Interviewer: Which surface of the target does this nanobody cover?

Designer: Mainly a patch of strands, with neighbouring loop and helix residues, on cobalt-precorrin-5B (C(1))-methyltransferase from a Gammaproteobacteria bacterium. All structures and binding effects here are computed, not measured.

Interviewer: The target sequence is: MPIPRLSLVGGFGKISKLAAGHLDLHSRHSRVDLPLLAVEAAALGADAILQEAMRAANTSQQALALAHAAGLPLGERICMMARDQALTIVPPAVTVEVWAIDREGQPVGYAGFAHGIVKLNHEGNNDGDE

The starting binder is: QVQLVEYGGGSVQAGGYLRLSCVASGSVSSIIWRGWYRQAPGKERELVASILRPGVTGYADSVKGRFTISRDNAKNTVYLQMNSLKPEDTAVYYCAATLSSNIYRKYWGQGTQVTVSS

Backbone model:
């Protein structure tokens, strides 16, 4: 039986909401989590000035542009987090890839196909391929 | 590393059509996005059409309904069909690609001139 594949393509704002665990992507109640973006940028090496600028941004696209101008691969990091969230929902046989795009359709983040984590009876592993 | 070569540029009268092609070679299996940009004299380069690997397309408002991006994966080629051409479409047209190995680097062709006369 062939392994099913799922390609998730969305604007960076929607992908960021998924990365934060917000499964209702069209709800007006869910907001882009700029502090999450700043925290993830910090893990990638962002200094305090950049982190504060990102928290003060008006949109996730503005925050992303700040991180990318500093050479930090935030788009890829956020797509990996969104892929991980999607993998908690899909059956283990399904592989998932995620694209984040800008308003013009250019990729600003990508996470390639990966499987869900398979737990073994003798020891548990949290192992995200790639 | 990929190499991109554009073909099909030229001169045409307003209302005419052209079809551009962009052949990719090298690490073509890693390409996740292809796009067509244009740059008129004294202007910034602008994206006019794009296609993601799973087939999602996008167009600039200025070309919607007139330009169509398509591809032939067996030939590693993307096309830009340009219909109902206008003088303001005059530009050097570039194809571009993004690879999965580094989405922050864009690979560019050399460009092909499109000239639309009234």
């Amino acid at each position: 039986m062939p392994i099913p594949r799922l390609s998730l393509v969305g604007g960076f704002g929607k992908i960021s909401k998924l990365a934060a665990g917000h499964l209702d992507l069209h709800s007006r109640h869910s907001r882009v989590d700029l502090p999450l973006l700043a925290v993830e940028a910090a893990a990638l090496g962002a200094d305090a000035i950049l982190q504060e600028a990102m928290r003060a941004a008006n949109t996730s696209q503005q925050a992303l542009a700040l991180a990318h101008a500093a050479g930090l691969p935030l788009g890829e990091r956020i797509c990996m987090m969104a892929r991980d969230q999607a993998l908690t929902i899909v059956p283990p046989a399904v592989t998932v890839e995620v694209w984040a795009i800008d308003r013009e359709g250019q990729p600003v983040g990508y996470a390639g196909f990966a499987h869900g984590i398979v737990k073994l009876n003798h020891e548990g592993n949290n192992d995200g391929d790639e | 590393q990929v190499q991109l070569v554009e073909y099909g540029g030229g001169s045409v009268q307003a209302g005419g059509y052209l079809r551009l092609s962009c052949v990719a070679s090298g690490s073509v299996s890693s390409i996740i996005w292809r796009g067509w940009y244009r740059q008129a004299p004294g202007k910034e380069r602008e994206l006019v059409a794009s296609i993601l690997r799973p087939g999602v397309t996008g167009y600039a408002d200025s070309v919607k309904g007139r330009f169509t991006i398509s591809r032939d994966n067996a030939k590693n080629t993307v096309y830009l069909q340009m219909n109902s051409l206008k003088p303001e479409d005059t530009a050097v047209y570039y194809c571009a690609a993004t690879l999965s190995s580094n989405i922050y680097r864009k690979y560019w062709g050399q460009g092909t001139q499109v000239t639309v006369s009234s």

Numbering is sequential along each chain, with no antibody scheme. Each step is compared with the parent, the best design so far.

Binder Tyr104, in CDR3, hydrogen-bonds to target His68 and lies against Pro73 and Glu76. With Tyr104→Arg, is the predicted hold any different?

Designer: Not really, so the parent stays. Arginine keeps touching His68 and Pro73 and forms a salt bridge with Glu76, which perhaps just offsets the lost hydrogen bond.

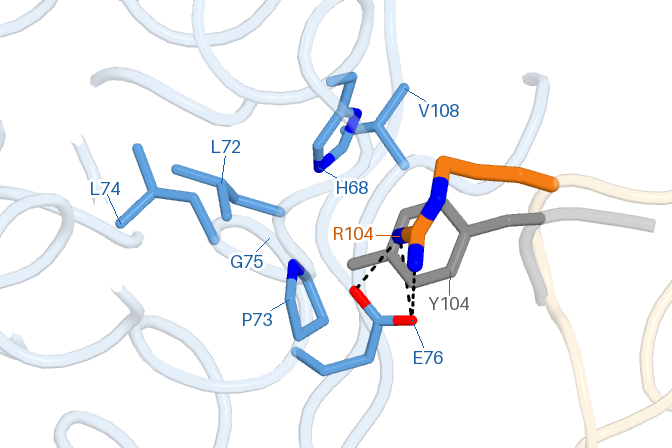
Tyr104→Arg near target His68, Pro73 and Glu76, with the old side chain gray, the new orange and target residues blue. In every panel, a dashed line is a polar contact in that particular model; the text follows the consensus of the predictions, so the two can differ.

Interviewer: Binder Ile32 touches target Trp99 and Tyr110, while binder Pro54 meets Ser7 and Trp99. Is predicted binding worse or better with Ile32→Lys/Pro54→Arg?

Designer: Far worse. No reliable bound arrangement emerges, so there are no contacts to interpret. Two long, charged side chains may suit this aromatic patch poorly.

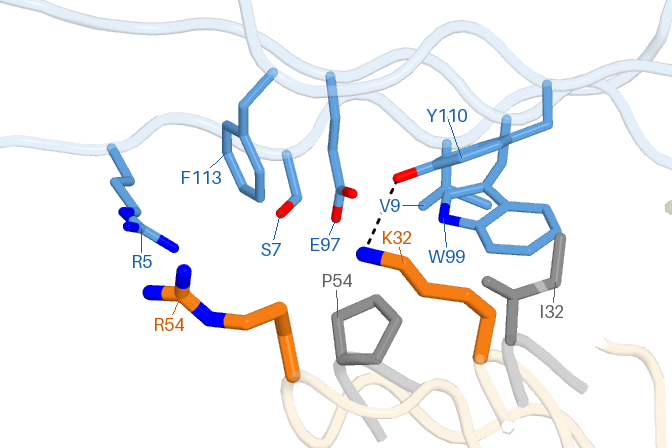
Ile32→Lys/Pro54→Arg around target Ser7, Trp99 and Tyr110.

Interviewer: Binder Gly58 in CDR2 and Thr98 in CDR3 have no consistent target contact. Characterise the computed effect of Gly58→Tyr/Thr98→Arg.

Designer: Favourable: binding improves, and both are carried forward. Tyr58 rests against target Glu104, while Arg98 hydrogen-bonds to Gln106 and touches Pro107. Binder Leu52 also reaches Pro107, although binder Trp33 and Lys106 lose hydrogen bonds and Ile32 leaves target Tyr110. The longer side chains probably fill space beside the target loop, but neither can be credited alone.

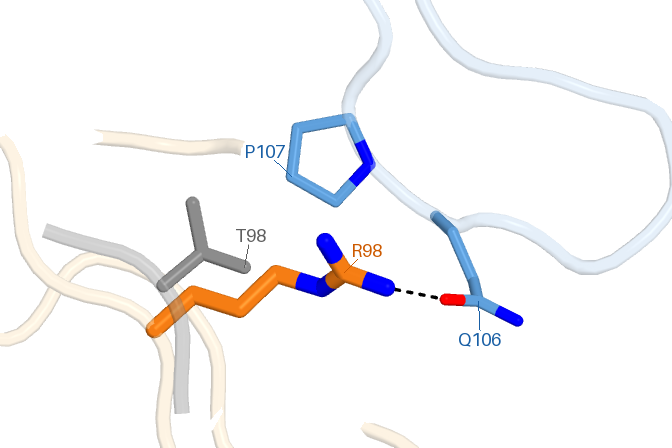
Thr98→Arg beside target Gln106 and Pro107.

Interviewer: In this parent, binder Tyr104 touches target His68 and Val108, hydrogen-bonding to the former and to the latter's backbone. Is Tyr104→Arg now expected to bind more tightly or more loosely?

Designer: More tightly, and it is kept. Arginine forms the salt bridge with target Glu76 and this time retains the His68 hydrogen bond, which may explain the different result. The gain comes despite binder Arg53 losing its salt bridge to target Glu97.

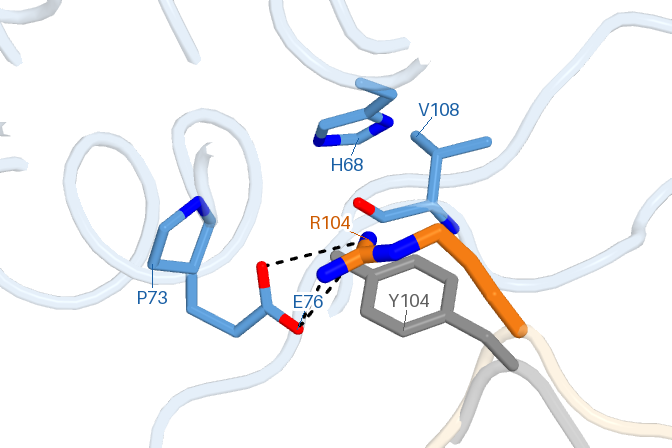
Tyr104→Arg among target His68, Glu76 and Val108.

Interviewer: Binder Ile103 lies on target Val108 and Gly109. Say whether Ile103→Leu raises predicted binding.

Designer: It doesn't; binding is about level, and isoleucine stays. Leucine keeps Gly109 and exchanges Val108 for Glu76 and Pro107, apparently an even trade between similar hydrophobic side chains.

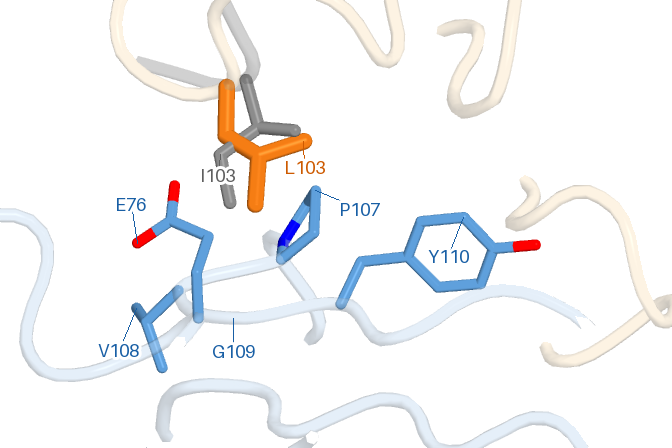
Ile103→Leu near target Glu76, Pro107, Val108 and Gly109.

Interviewer: Binder Arg53, in CDR2, leans on target Trp99 and hydrogen-bonds to Tyr110. Tag the prediction for Arg53→Ile: better, worse or tie?

Designer: Worse. Isoleucine still touches Trp99, but its hydrocarbon side chain cannot hydrogen-bond to Tyr110, which is the likely cost.

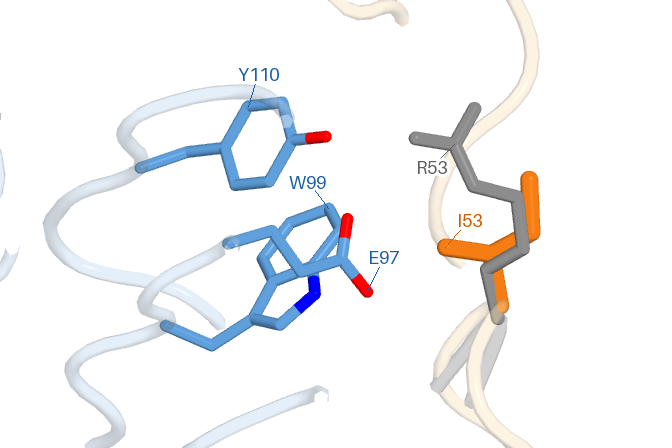
Arg53→Ile beside target Glu97, Trp99 and Tyr110.

Interviewer: Binder Ile32, in CDR1, now contacts target Trp99 and Pro107. Does Ile32→Met change the modelled hold?

Designer: Not appreciably, so it is not kept. Methionine touches Trp99 and Tyr110, and binder Tyr37 gains a hydrogen bond to target Gln106. One hydrophobic contact seems simply to replace another.

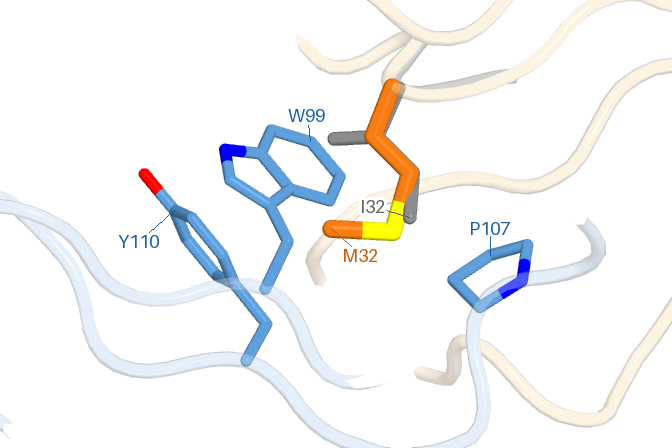
Ile32→Met near target Trp99, Pro107 and Tyr110.

Interviewer: Take that same isoleucine against target Trp99 and Pro107. Is predicted binding worse or better with Ile32→Gly?

Designer: Better, and this becomes the parent. Glycine only grazes Trp99, but contacts appear elsewhere: binder Tyr37 hydrogen-bonds to target Gln106, binder Arg53 regains its Glu97 salt bridge, and binder Ser100 meets Tyr110. Removing bulk may let the surrounding residues settle more closely.

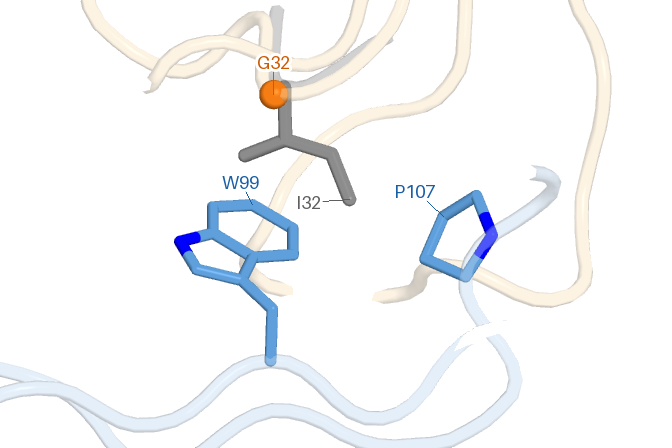
Ile32→Gly beside target Trp99 and Pro107.

Interviewer: Next door, binder Trp33 covers target Gln106 and Pro107. How would you characterise Trp33→Ile?

Designer: Unfavourable: predicted binding suffers. Isoleucine touches the same pair, and binder Ser50 replaces Tyr37 in bonding to Gln106. However, binder Leu47 and Leu52 lose target Glu104 and Ile101, respectively. The broad indole ring may support the packing around it.

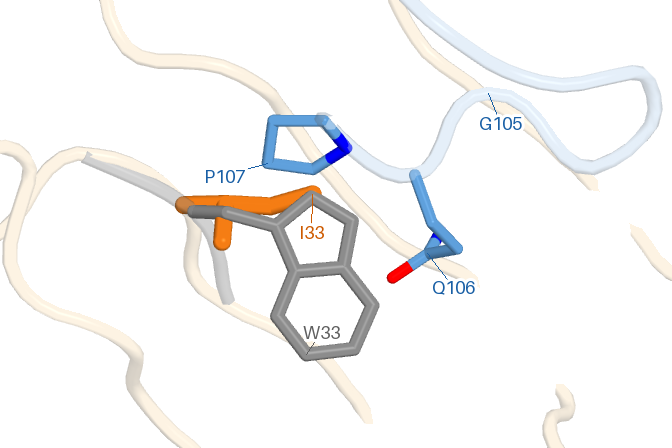
Trp33→Ile near target Gly105, Gln106 and Pro107.

Interviewer: Binder Pro54, in CDR2, nestles against target Ser7, Val9 and Trp99. Does Pro54→Ser bind more tightly or more loosely than the parent?

Designer: Far more loosely, by prediction. Serine merely brushes Ser7, Val9 and Glu97, while binder Trp33 loses target Gln106 and binder Leu52 loses Ile101. Proline probably supplies both a nonpolar surface and a constraint on the loop's shape.

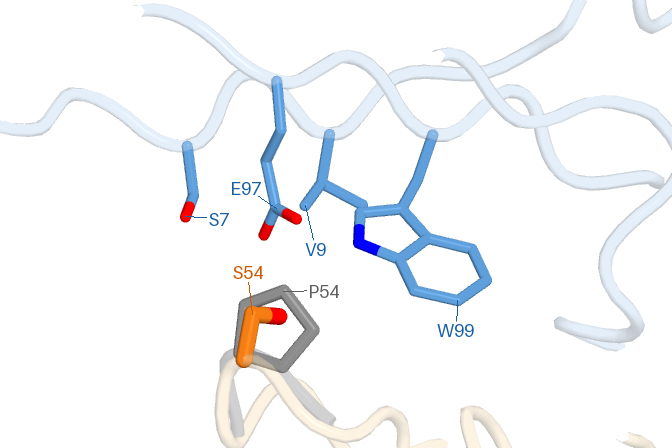
Pro54→Ser among target Ser7, Val9, Glu97 and Trp99.

Interviewer: With binder Pro54 on that same patch and Tyr58 against target Glu104, say whether Pro54→His/Tyr58→Met raises computed binding.

Designer: It doesn't; it lowers it sharply. Histidine touches target Ser7 and Phe113 and hydrogen-bonds to Glu97, and methionine meets Ile101 and Gly105. Yet binder Leu52 and Arg53 both lose packing. CDR2 seems to sit less well, though either mutation could be responsible.

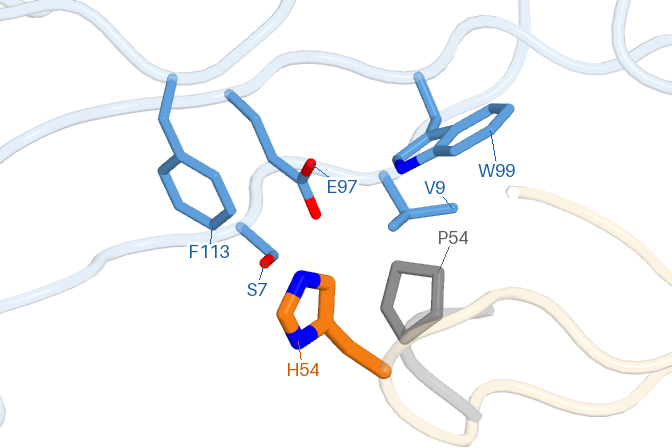
Pro54→His near target Ser7, Glu97, Trp99 and Phe113.

Interviewer: Binder Arg53 now has its salt bridge to target Glu97, alongside the Trp99 contact and Tyr110 hydrogen bond. Is Arg53→Phe better, worse or a tie?

Designer: Worse, as modelled. Phenylalanine makes neither polar interaction and hardly reaches Trp99. Together with the isoleucine result, this suggests that hydrophobic bulk cannot replace arginine's charged tip.

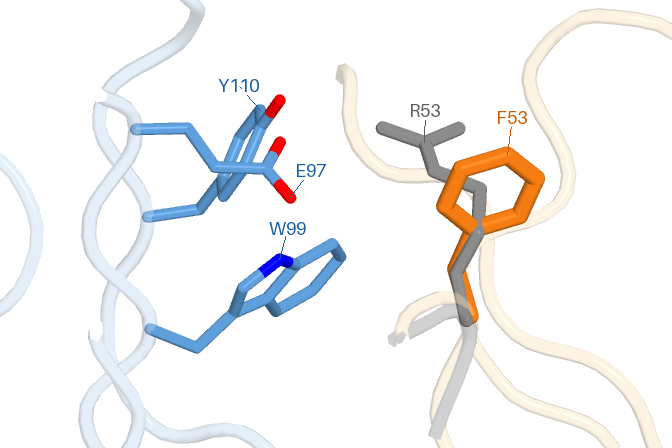
Arg53→Phe beside target Glu97, Trp99 and Tyr110.

Interviewer: Binder Tyr58 touches target Glu104, and binder Arg104 bonds with target His68 and Glu76. With Tyr58→Arg/Arg104→Pro, does the binder hold on differently?

Designer: Yes, its predicted hold weakens. Arg58 keeps the Glu104 contact and hydrogen-bonds to the backbone of target Arg103, but proline makes no lasting contact. Binder Arg53 also loses its salt bridge. These losses plausibly outweigh the gains, though the two mutations' effects cannot be separated.

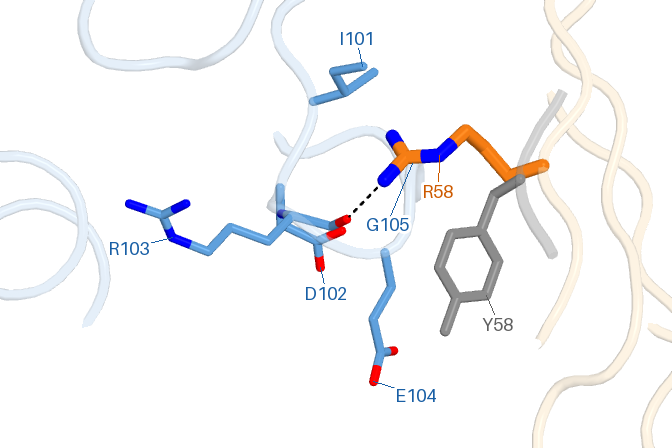
Tyr58→Arg near target Arg103 and Glu104.

Interviewer: Binder Trp33 sits on target Gln106 and Pro107, and binder Val56 on Val9. Is binding worse or better with Trp33→Thr/Val56→Trp?

Designer: The prediction is far worse. Threonine now meets target Pro73 and tryptophan meets His68, while binder Tyr37, Leu52 and Pro54 each lose a contact. Such different partners suggest that the whole binder shifts when one side chain shrinks and the other grows.

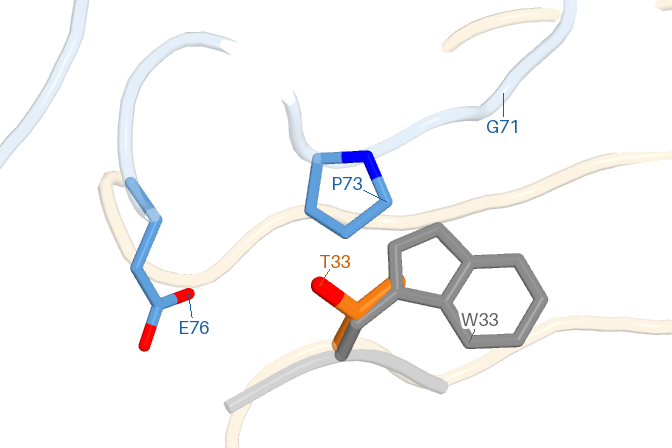
Trp33→Thr near target Gly71, Pro73 and Glu76, with the old binder laid onto the new pose.

Interviewer: Binder Gly32 skims target Trp99, and binder Ser100, in CDR3, rests on Tyr110. Characterise the effect of Gly32→Ser/Ser100→Gly.

Designer: Strongly unfavourable for predicted binding. Ser32 contacts Trp99, while Gly100 scarcely reaches Tyr110. These modest changes do not explain so large a drop; altered loop conformation is one possibility.

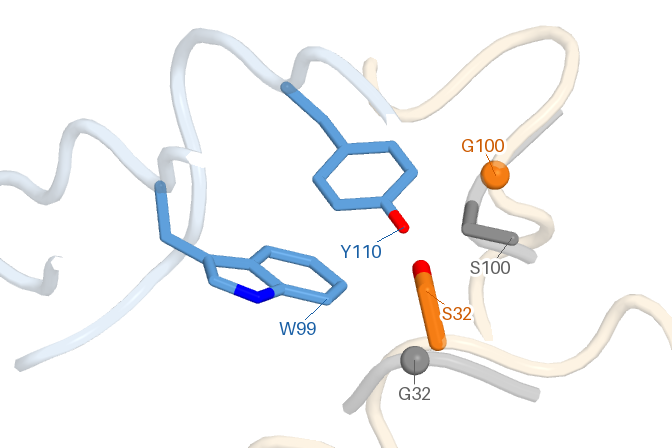
Gly32→Ser/Ser100→Gly beside target Trp99 and Tyr110.

Interviewer: Binder Leu52 contacts target Val9, Trp99, Ile101 and Pro107, while binder Arg98 hydrogen-bonds to Gln106 and touches Pro107. Is Leu52→His/Arg98→Gly expected to bind more tightly or more loosely?

Designer: Far more loosely. Histidine makes only glancing contacts, glycine makes no stable one, and binder Trp33, Leu47 and Pro54 each lose a partner. A polar ring probably suits this hydrophobic patch poorly, and removing arginine may add to the damage.

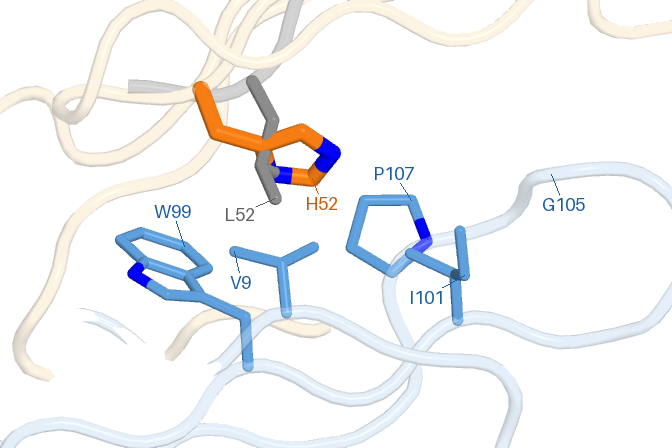
Leu52→His among target Val9, Trp99, Ile101 and Pro107.

Interviewer: Which design comes out best overall?

Designer: The one carrying Ile32→Gly/Gly58→Tyr/Thr98→Arg/Tyr104→Arg. It is predicted to bind far better than the start, with a confidently modelled interface.

Its sequence is: QVQLVEYGGGSVQAGGYLRLSCVASGSVSSIGWRGWYRQAPGKERELVASILRPGVTYYADSVKGRFTISRDNAKNTVYLQMNSLKPEDTAVYYCAARLSSNIRRKYWGQGTQVTVSS

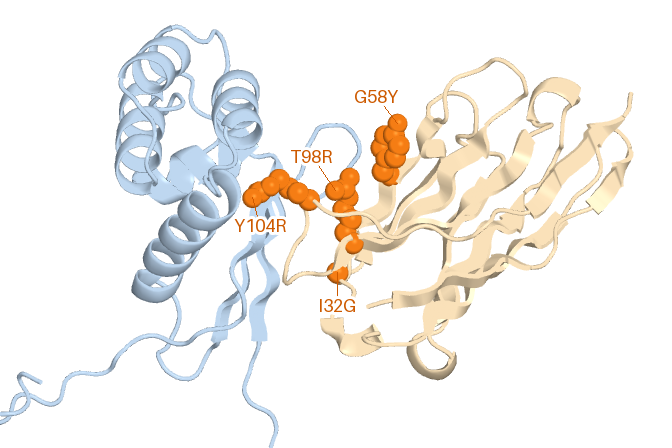
The final complex, with the target pale blue, the binder pale orange and side chains that differ from the start as orange spheres.

Interviewer: What does this target want from a binder?

Designer: The predictions favour nonpolar CDR2 residues, Leu52, Pro54 and Val56, over the target patch formed by Val9, Trp99 and Ile101. Beside them, binder Arg53 offers charge and hydrogen bonding to target Glu97 and Tyr110.

Along the target loop from Glu104 to Pro107, they favour large binder side chains: Trp33, and Tyr58 with Arg98 as a pair, supported by framework Tyr37 and Leu47. At the target helix, binder Arg104 fares best when it engages both His68 and Glu76. Binder position 32 does best as glycine among the residues tried, and position 103 accepts isoleucine or leucine.

They argue against replacing the binder's Pro54, making Arg53 hydrophobic or shrinking Trp33. Changes to its Leu52, Val56 and Ser100 also look risky, although that evidence comes only from paired mutations.